Engineer: A tyrosine sits among arginines and lysines at this site on our target, a bacterial IS200/IS605 family transposase.

The target sequence is: MQRSKVECYIHFVWATRNREPFLTPKFERIAYRCMKQEIERLQCVPLAIGGMPDHVHCVVQLHSTVSIARMAQAMKGTSSKFLNNEAKMGQAFDWQDHYGAFSVSRSHLKRVLRYVNGQKQHHELGKLWSEWEETEIHWDLPATDTVP

The starting minibinder, our first baseline, is: MKYYSKAEVNEAAALIKKLAPGVSEAEIRKGLKNAQGRKLESDSLEDFLDDANNLAIFLEFTQ

Structure prediction before any mutation:
Amino acid sequence: MQRSKVECYIHFVWATRNREPFLTPKFERIAYRCMKQEIERLQCVPLAIGGMPDHVHCVVQLHSTVSIARMAQAMKGTSSKFLNNEAKMGQAFDWQDHYGAFSVSRSHLKRVLRYVNGQKQHHELGKLWSEWEETEIHWDLPATDTVP
Amino acid sequence: MKYYSKAEVNEAAALIKKLAPGVSEAEIRKGLKNAQGRKLESDSLEDFLDDANNLAIFLEFTQ
């Protein structure tokens, strides 16, 4: 029983294997539903899920007993398994091996939720926050002095 | 801490139902309860309706 006040907000991002555009609207909805269900199964709170055919963003309020790695593994593993076994994609689906995970302050939470919910518009208009699009460590990651 | 009134919660719920008509009232109310738990003292009704809009998009995408 959690009686402590825990506000741990994590913004996850990861891509499909080789950035293949597997997540057409049908398969995207299936993946997002799987991820929502896994977040709730682990007693976490799903706040936003969005993305493009080649990647996803997810904002989660973590339960005090759930690690970042466990949450990412649950979301990625269950969605991949369901897409391969139940969704009838006609081809093998896989996520990349890695993910990005960024802590989010309570005061910035609404801005991050809007960014995630507006992913398709942001990519269409080129209004991207490159730091929040990184799905793995890059040795030459630019320092950022931009918003948030 | 001051919570949103029942009238304010009902207004947010109505907005979500309008934006995501296929989503159950139970899911809407669960999401709004969680959003109320994140309320800051400086948050207004407008901030809560922003939360509701974000919630509606999320629920629509995951329905």

Analyst: Every structure and outcome here is a computed prediction, untested by experiment.

Engineer: Binder Leu55 has no steady contact, while Ile57 rests on target Asn117. If I introduce p.Leu55Ile and p.Ile57Tyr, does binding go down?

Analyst: Yes, predicted binding drops, and the mutant has no reliable pose. Tyrosine may crowd Asn117, or the branched isoleucine may strain the binder's helix.

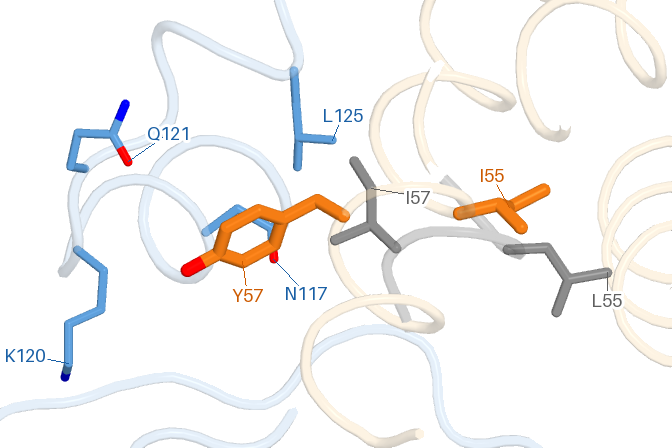
Substitutions p.Leu55Ile and p.Ile57Tyr near Asn117 and Gln121, with old side chains gray, new ones orange and target residues blue. Only one of the repeated predictions is pictured each time, with dashes for its possible hydrogen bonds; some don't hold up in repeat predictions, and the text doesn't count them.

Engineer: Binder Glu27 and Asp50 form salt bridges with target Lys36 and Arg114. Do p.Glu27Trp and p.Asp50Gln leave the target bound more firmly?

Analyst: No, far less firmly in the prediction, with no settled placement. Removing two acids facing a basic surface is the likely cost.

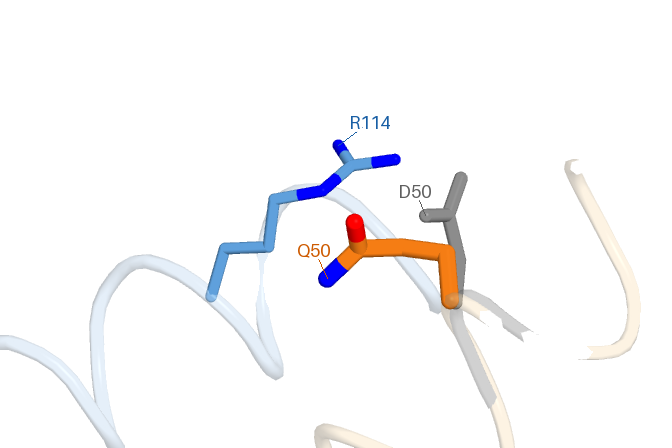
Substitution p.Asp50Gln near target Arg114, overlaid on the baseline pose.

Engineer: Binder Gly37 makes a backbone hydrogen bond to target Lys5, and Thr62 lies against target Tyr32 and Lys36. Do p.Gly37Trp and p.Thr62Gln reduce binding?

Analyst: Yes, predicted binding falls sharply, and the pose is uncertain. Both substitutions add bulk where space may be short.

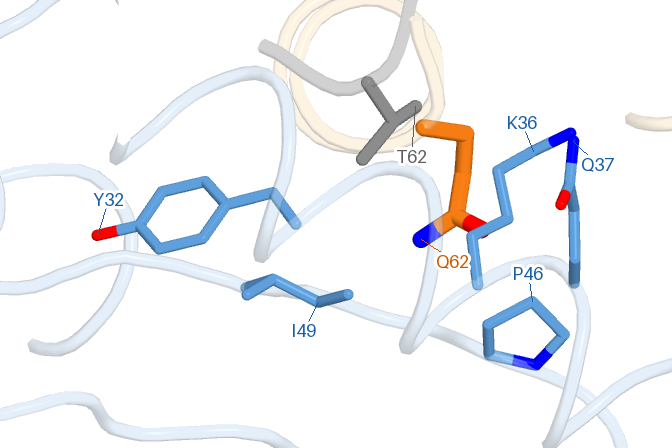
Substitution p.Thr62Gln near target Tyr32 and Lys36, overlaid on the baseline pose.

Engineer: Binder Arg38 leans on target Tyr9 and makes a backbone hydrogen bond with target Arg106; Phe61 meets target Tyr32. With p.Arg38Ile and p.Phe61Leu, does binding go down?

Analyst: Yes, it is expected to drop, with no dependable pose. The shorter side chains may not reach those tyrosines.

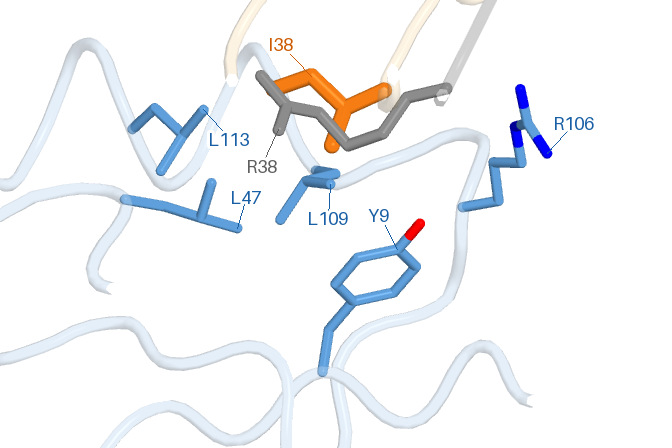
Substitution p.Arg38Ile near target Tyr9 and Arg106.

Engineer: Binder Asp43, in a loop, grazes target Lys110. Does p.Asp43Leu, with p.Thr62Ala at the Tyr32 contact, give a firmer hold?

Analyst: No, a much weaker one in the model, without a clear pose. Alanine may underfill threonine's space, though the lost acid could also matter.

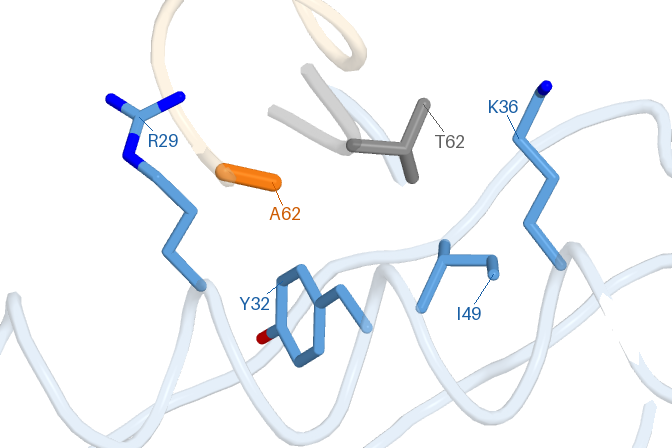
Substitution p.Thr62Ala near target Tyr32 and Lys36, overlaid on the baseline pose.

Engineer: Binder Asn34 touches target Val45, and Asn53 has no regular partner. Do p.Asn34His and p.Asn53Glu reduce binding?

Analyst: No, they increase predicted binding, and both enter the baseline. His34 still touches Val45 and Glu53 finds no partner, so the contacts don't explain it. The ring may cover valine better, or the added negative charge may suit this basic site.

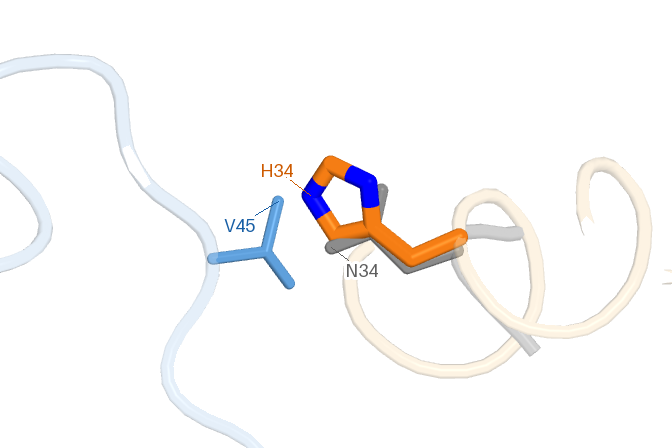
Substitution p.Asn34His beside target Val45.

Engineer: If I introduce p.His34Leu at that Val45 contact, and p.Thr62Lys against target Tyr32 and Lys36, does binding go down?

Analyst: Yes, steeply in the prediction, leaving the placement unresolved. Target Lys36 could repel the new lysine, but three different Thr62 replacements now accompany large losses, so fit may matter more than charge.

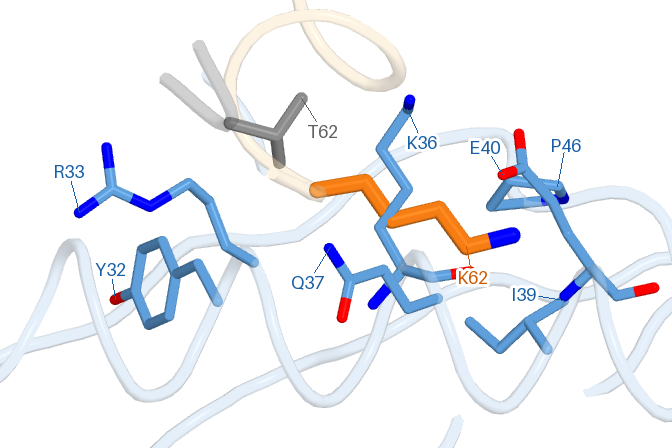
Substitution p.Thr62Lys near target Tyr32 and Lys36, overlaid on the baseline pose.

Engineer: Binder Asn54 touches target Leu113 and hydrogen-bonds to target Asn117; Glu60 has a backbone hydrogen bond with target Arg29. Do p.Asn54Tyr and p.Glu60Tyr bind more firmly?

Analyst: No, modelled binding is far weaker, with no trustworthy pose. A large ring probably cannot reproduce asparagine's compact hydrogen bonding, and another acid is gone.

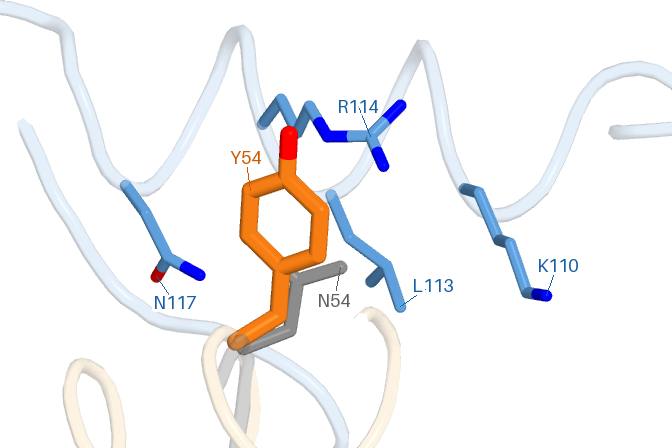
Substitution p.Asn54Tyr near target Leu113 and Asn117, overlaid on the baseline pose.

Engineer: Do p.Arg38Gln and p.Asn54Phe, at the contacts with target Tyr9 and Asn117, reduce binding?

Analyst: Yes, greatly, as computed, and no pose is convincing. Phenylalanine's side chain cannot hydrogen-bond, and glutamine may cover Tyr9 poorly.

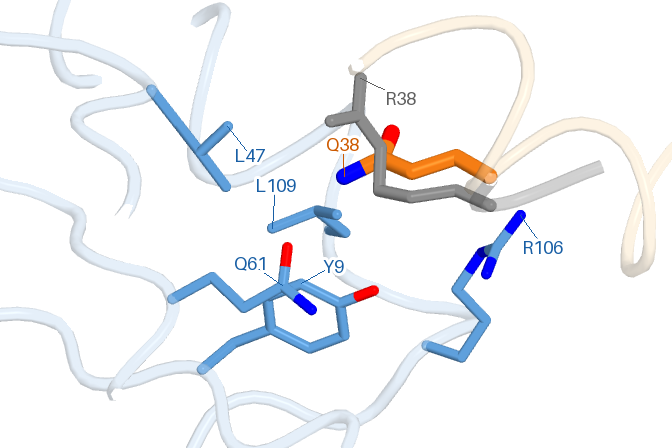
Substitution p.Arg38Gln near target Tyr9 and Arg106, overlaid on the baseline pose.

Engineer: Binder Glu27 pairs with target Lys36, though close to target Glu40, and the terminal Gln63 has backbone hydrogen bonds with target Arg29 and Arg33. With p.Glu27Leu and p.Gln63Lys, does binding go down?

Analyst: Yes, predicted binding plunges and the pose is doubtful. Losing a salt bridge and putting lysine beside arginines may both hurt.

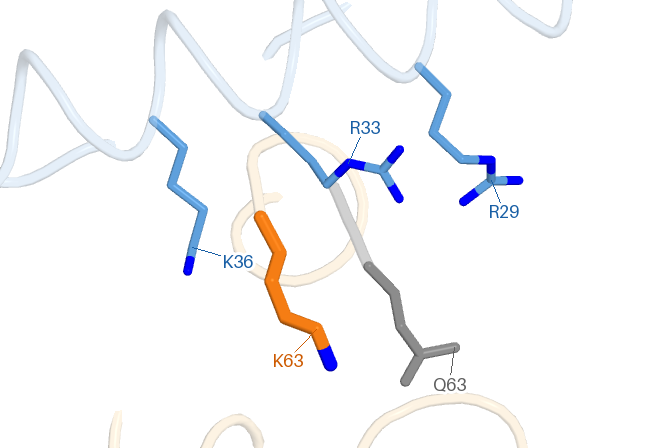
Substitution p.Gln63Lys near target Arg29 and Arg33, overlaid on the baseline pose.

Engineer: Binder Asp50 pairs with target Arg114, and Phe61 now only brushes target Arg29, Tyr32, Ile49 and Asn117. Do p.Asp50Tyr and p.Phe61Gln hold the target more firmly?

Analyst: No, less firmly, by prediction. Tyr50 lies against target Lys110 and Arg114, Gln61 makes only glancing contacts, and binder Asn54 loses a hydrogen bond to Asn117. The new packing apparently fails to repay the lost polar bonds.

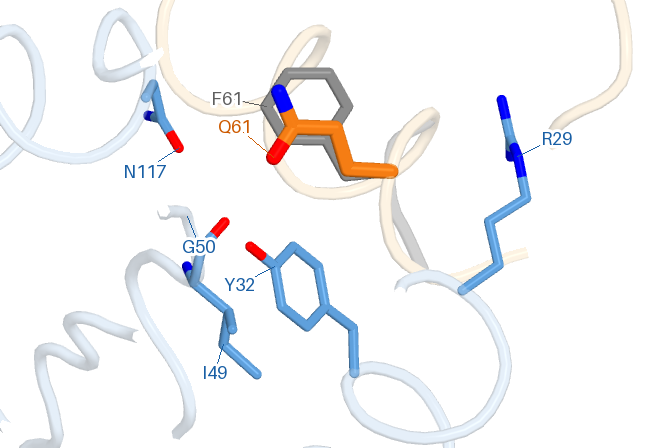
Substitution p.Phe61Gln near target Tyr32, Ile49 and Asn117.

Engineer: Binder Asp51 now just skims target Lys110. Does p.Asp51Asn, with p.Arg38Asn at the Tyr9 contact, reduce binding?

Analyst: Yes, the expected loss is large, with no secure pose. Asparagine may be too short for Tyr9, and even a loosely placed acid may help attract Lys110.

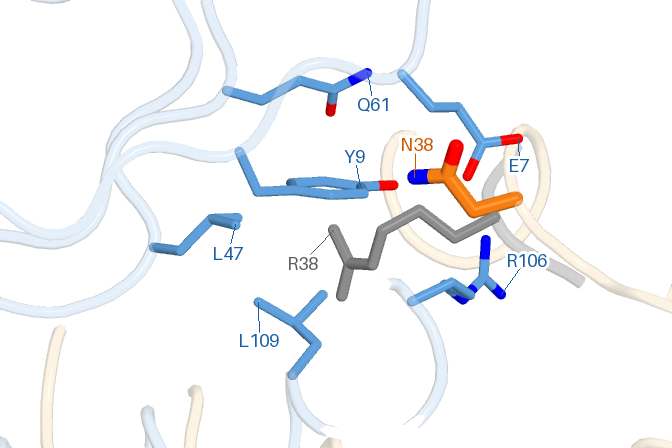
Substitution p.Arg38Asn near target Tyr9 and Arg106, overlaid on the baseline pose.

Engineer: Binder Phe58 nestles against target Lys36 and the strand from Pro46 to Ile49. If I introduce p.Phe58Leu, plus p.His34Tyr beside target Val45, does binding go down?

Analyst: Yes, heavily in the model, which cannot place the binder reliably. Leucine may underfill that broad patch, or tyrosine may be too large beside Val45.

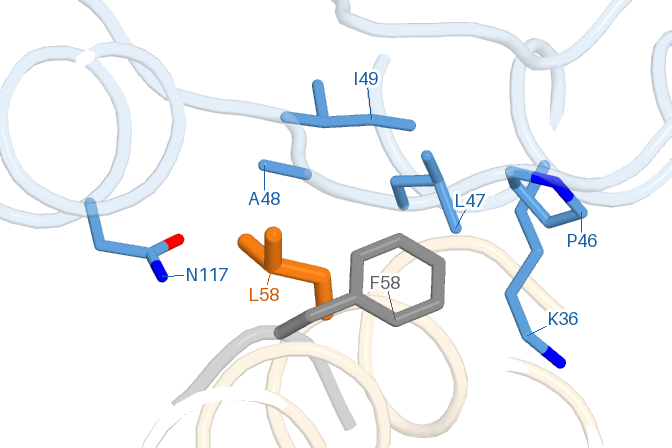
Substitution p.Phe58Leu near target Lys36, Pro46 and Ile49, overlaid on the baseline pose.

Engineer: Binder Arg38 contacts target Tyr9 and Arg106, and Ile57 contacts target Asn117. Do p.Arg38Met and p.Ile57Val give firmer binding?

Analyst: No, predicted binding weakens. Met38 keeps both contacts and adds target Leu47 and Leu109, suggesting a long, unbranched chain fits. Binder Gly37 gains a backbone hydrogen bond to Arg106, and Asp43 and Asp51 engage target Lys110. But Val57 hardly reaches Asn117 and Asp50 loses its bridge to Arg114, which may outweigh those gains.

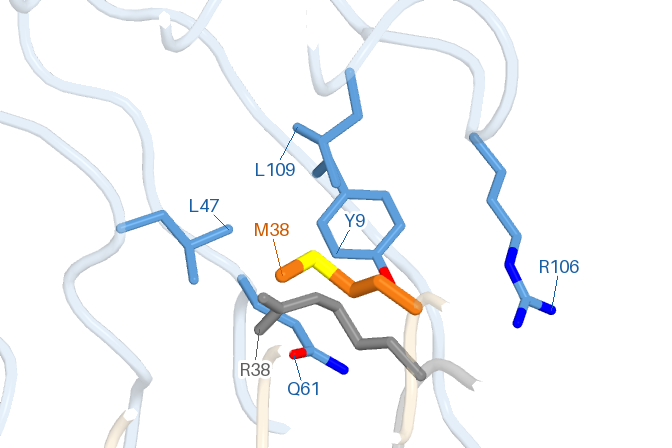
Substitution p.Arg38Met near target Tyr9, Leu47 and Leu109.

Engineer: Binder Asp50 bridges to target Arg114, and Asp51 skims target Lys110. Do p.Asp50Glu and p.Asp51Ser reduce binding?

Analyst: Yes, predicted binding is far lower and the pose unclear. Keeping the charge at position 50 is not enough here; its reach may matter, or the neighbouring acid may.

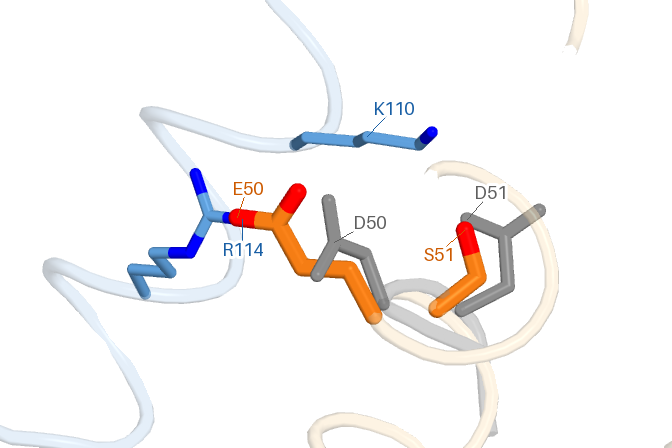
Substitutions p.Asp50Glu and p.Asp51Ser near target Lys110 and Arg114, overlaid on the baseline pose.

Engineer: Binder Lys39 brushes target Arg106, next to Arg38 on target Tyr9. With p.Arg38Pro and p.Lys39Thr, does binding go down?

Analyst: Yes, the prediction shows a deep drop and no dependable placement. Proline lacks arginine's reach and may distort the end of the binder's second helix.

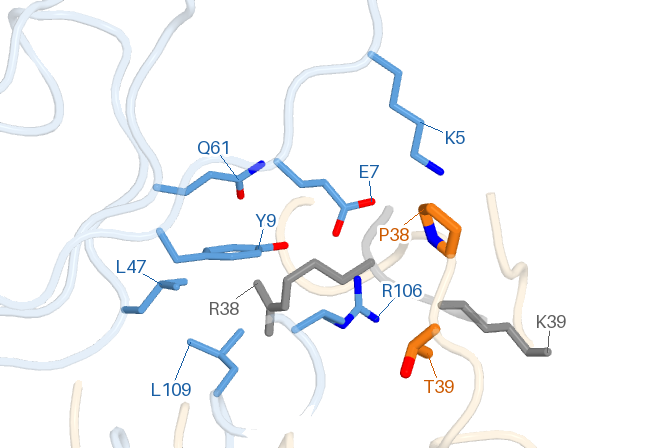
Substitutions p.Arg38Pro and p.Lys39Thr near target Tyr9 and Arg106, overlaid on the baseline pose.

Engineer: Binder Lys6 has no lasting contact, and Phe61 lightly touches target Arg29, Tyr32, Ile49 and Asn117. Do p.Lys6Glu and p.Phe61Arg leave the target bound more firmly?

Analyst: Yes, far more firmly in the prediction, and both are kept. Arg61 packs against Tyr32 and Asn117 and hydrogen-bonds to the backbone of Ile49 and Asn117. Binder Glu60 gains a salt bridge with Arg29, while Asn54 loses its backbone bond to Asn117 and Phe58 leaves target Leu47. Arginine plausibly supplies reach and hydrogen-bond donors together, a combination phenylalanine, leucine and glutamine lack. Glu6 makes no steady contact, but its charge could contribute.

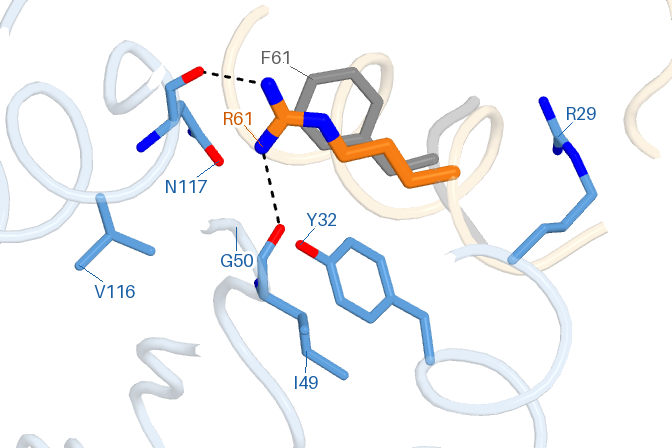
Substitution p.Phe61Arg near target Tyr32, Ile49 and Asn117.

Engineer: Which design is best overall, and what does this target want?

Analyst: That mutant, carrying p.Lys6Glu, p.Asn34His, p.Asn53Glu and p.Phe61Arg, has a confidently modelled interface and far better predicted binding than the start.

Its sequence is: MKYYSEAEVNEAAALIKKLAPGVSEAEIRKGLKHAQGRKLESDSLEDFLDDAENLAIFLERTQ

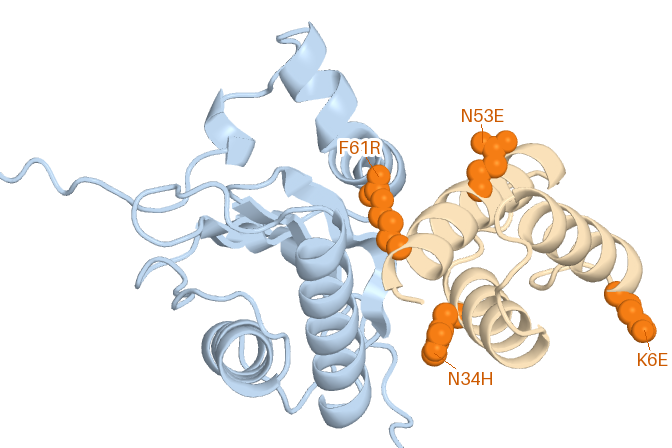
The final complex, target pale blue and binder pale orange, with side chains that differ from the start as orange spheres.

Analyst: Substitutions come in pairs, so single-position preferences are inferences. The predictions favor binder Arg61 reaching the target backbone beside Tyr32, aromatic Phe58 on the target strand, compact Thr62 beside Lys36, and His34 on Val45. They favor a long chain at binder position 38 against target Tyr9, with Asn54 and Ile57 meeting target Asn117.

Around these, they favor acids at binder positions 27, 47, 50 and 60, facing target Lys36, Lys110, Arg114 and Arg29, while binder Lys30 pairs with target Glu40. They disfavor removing those acids, placing large rings at binder positions 37 or 54, shortening residues 38, 57 or 58, and putting lysine at 62 or 63.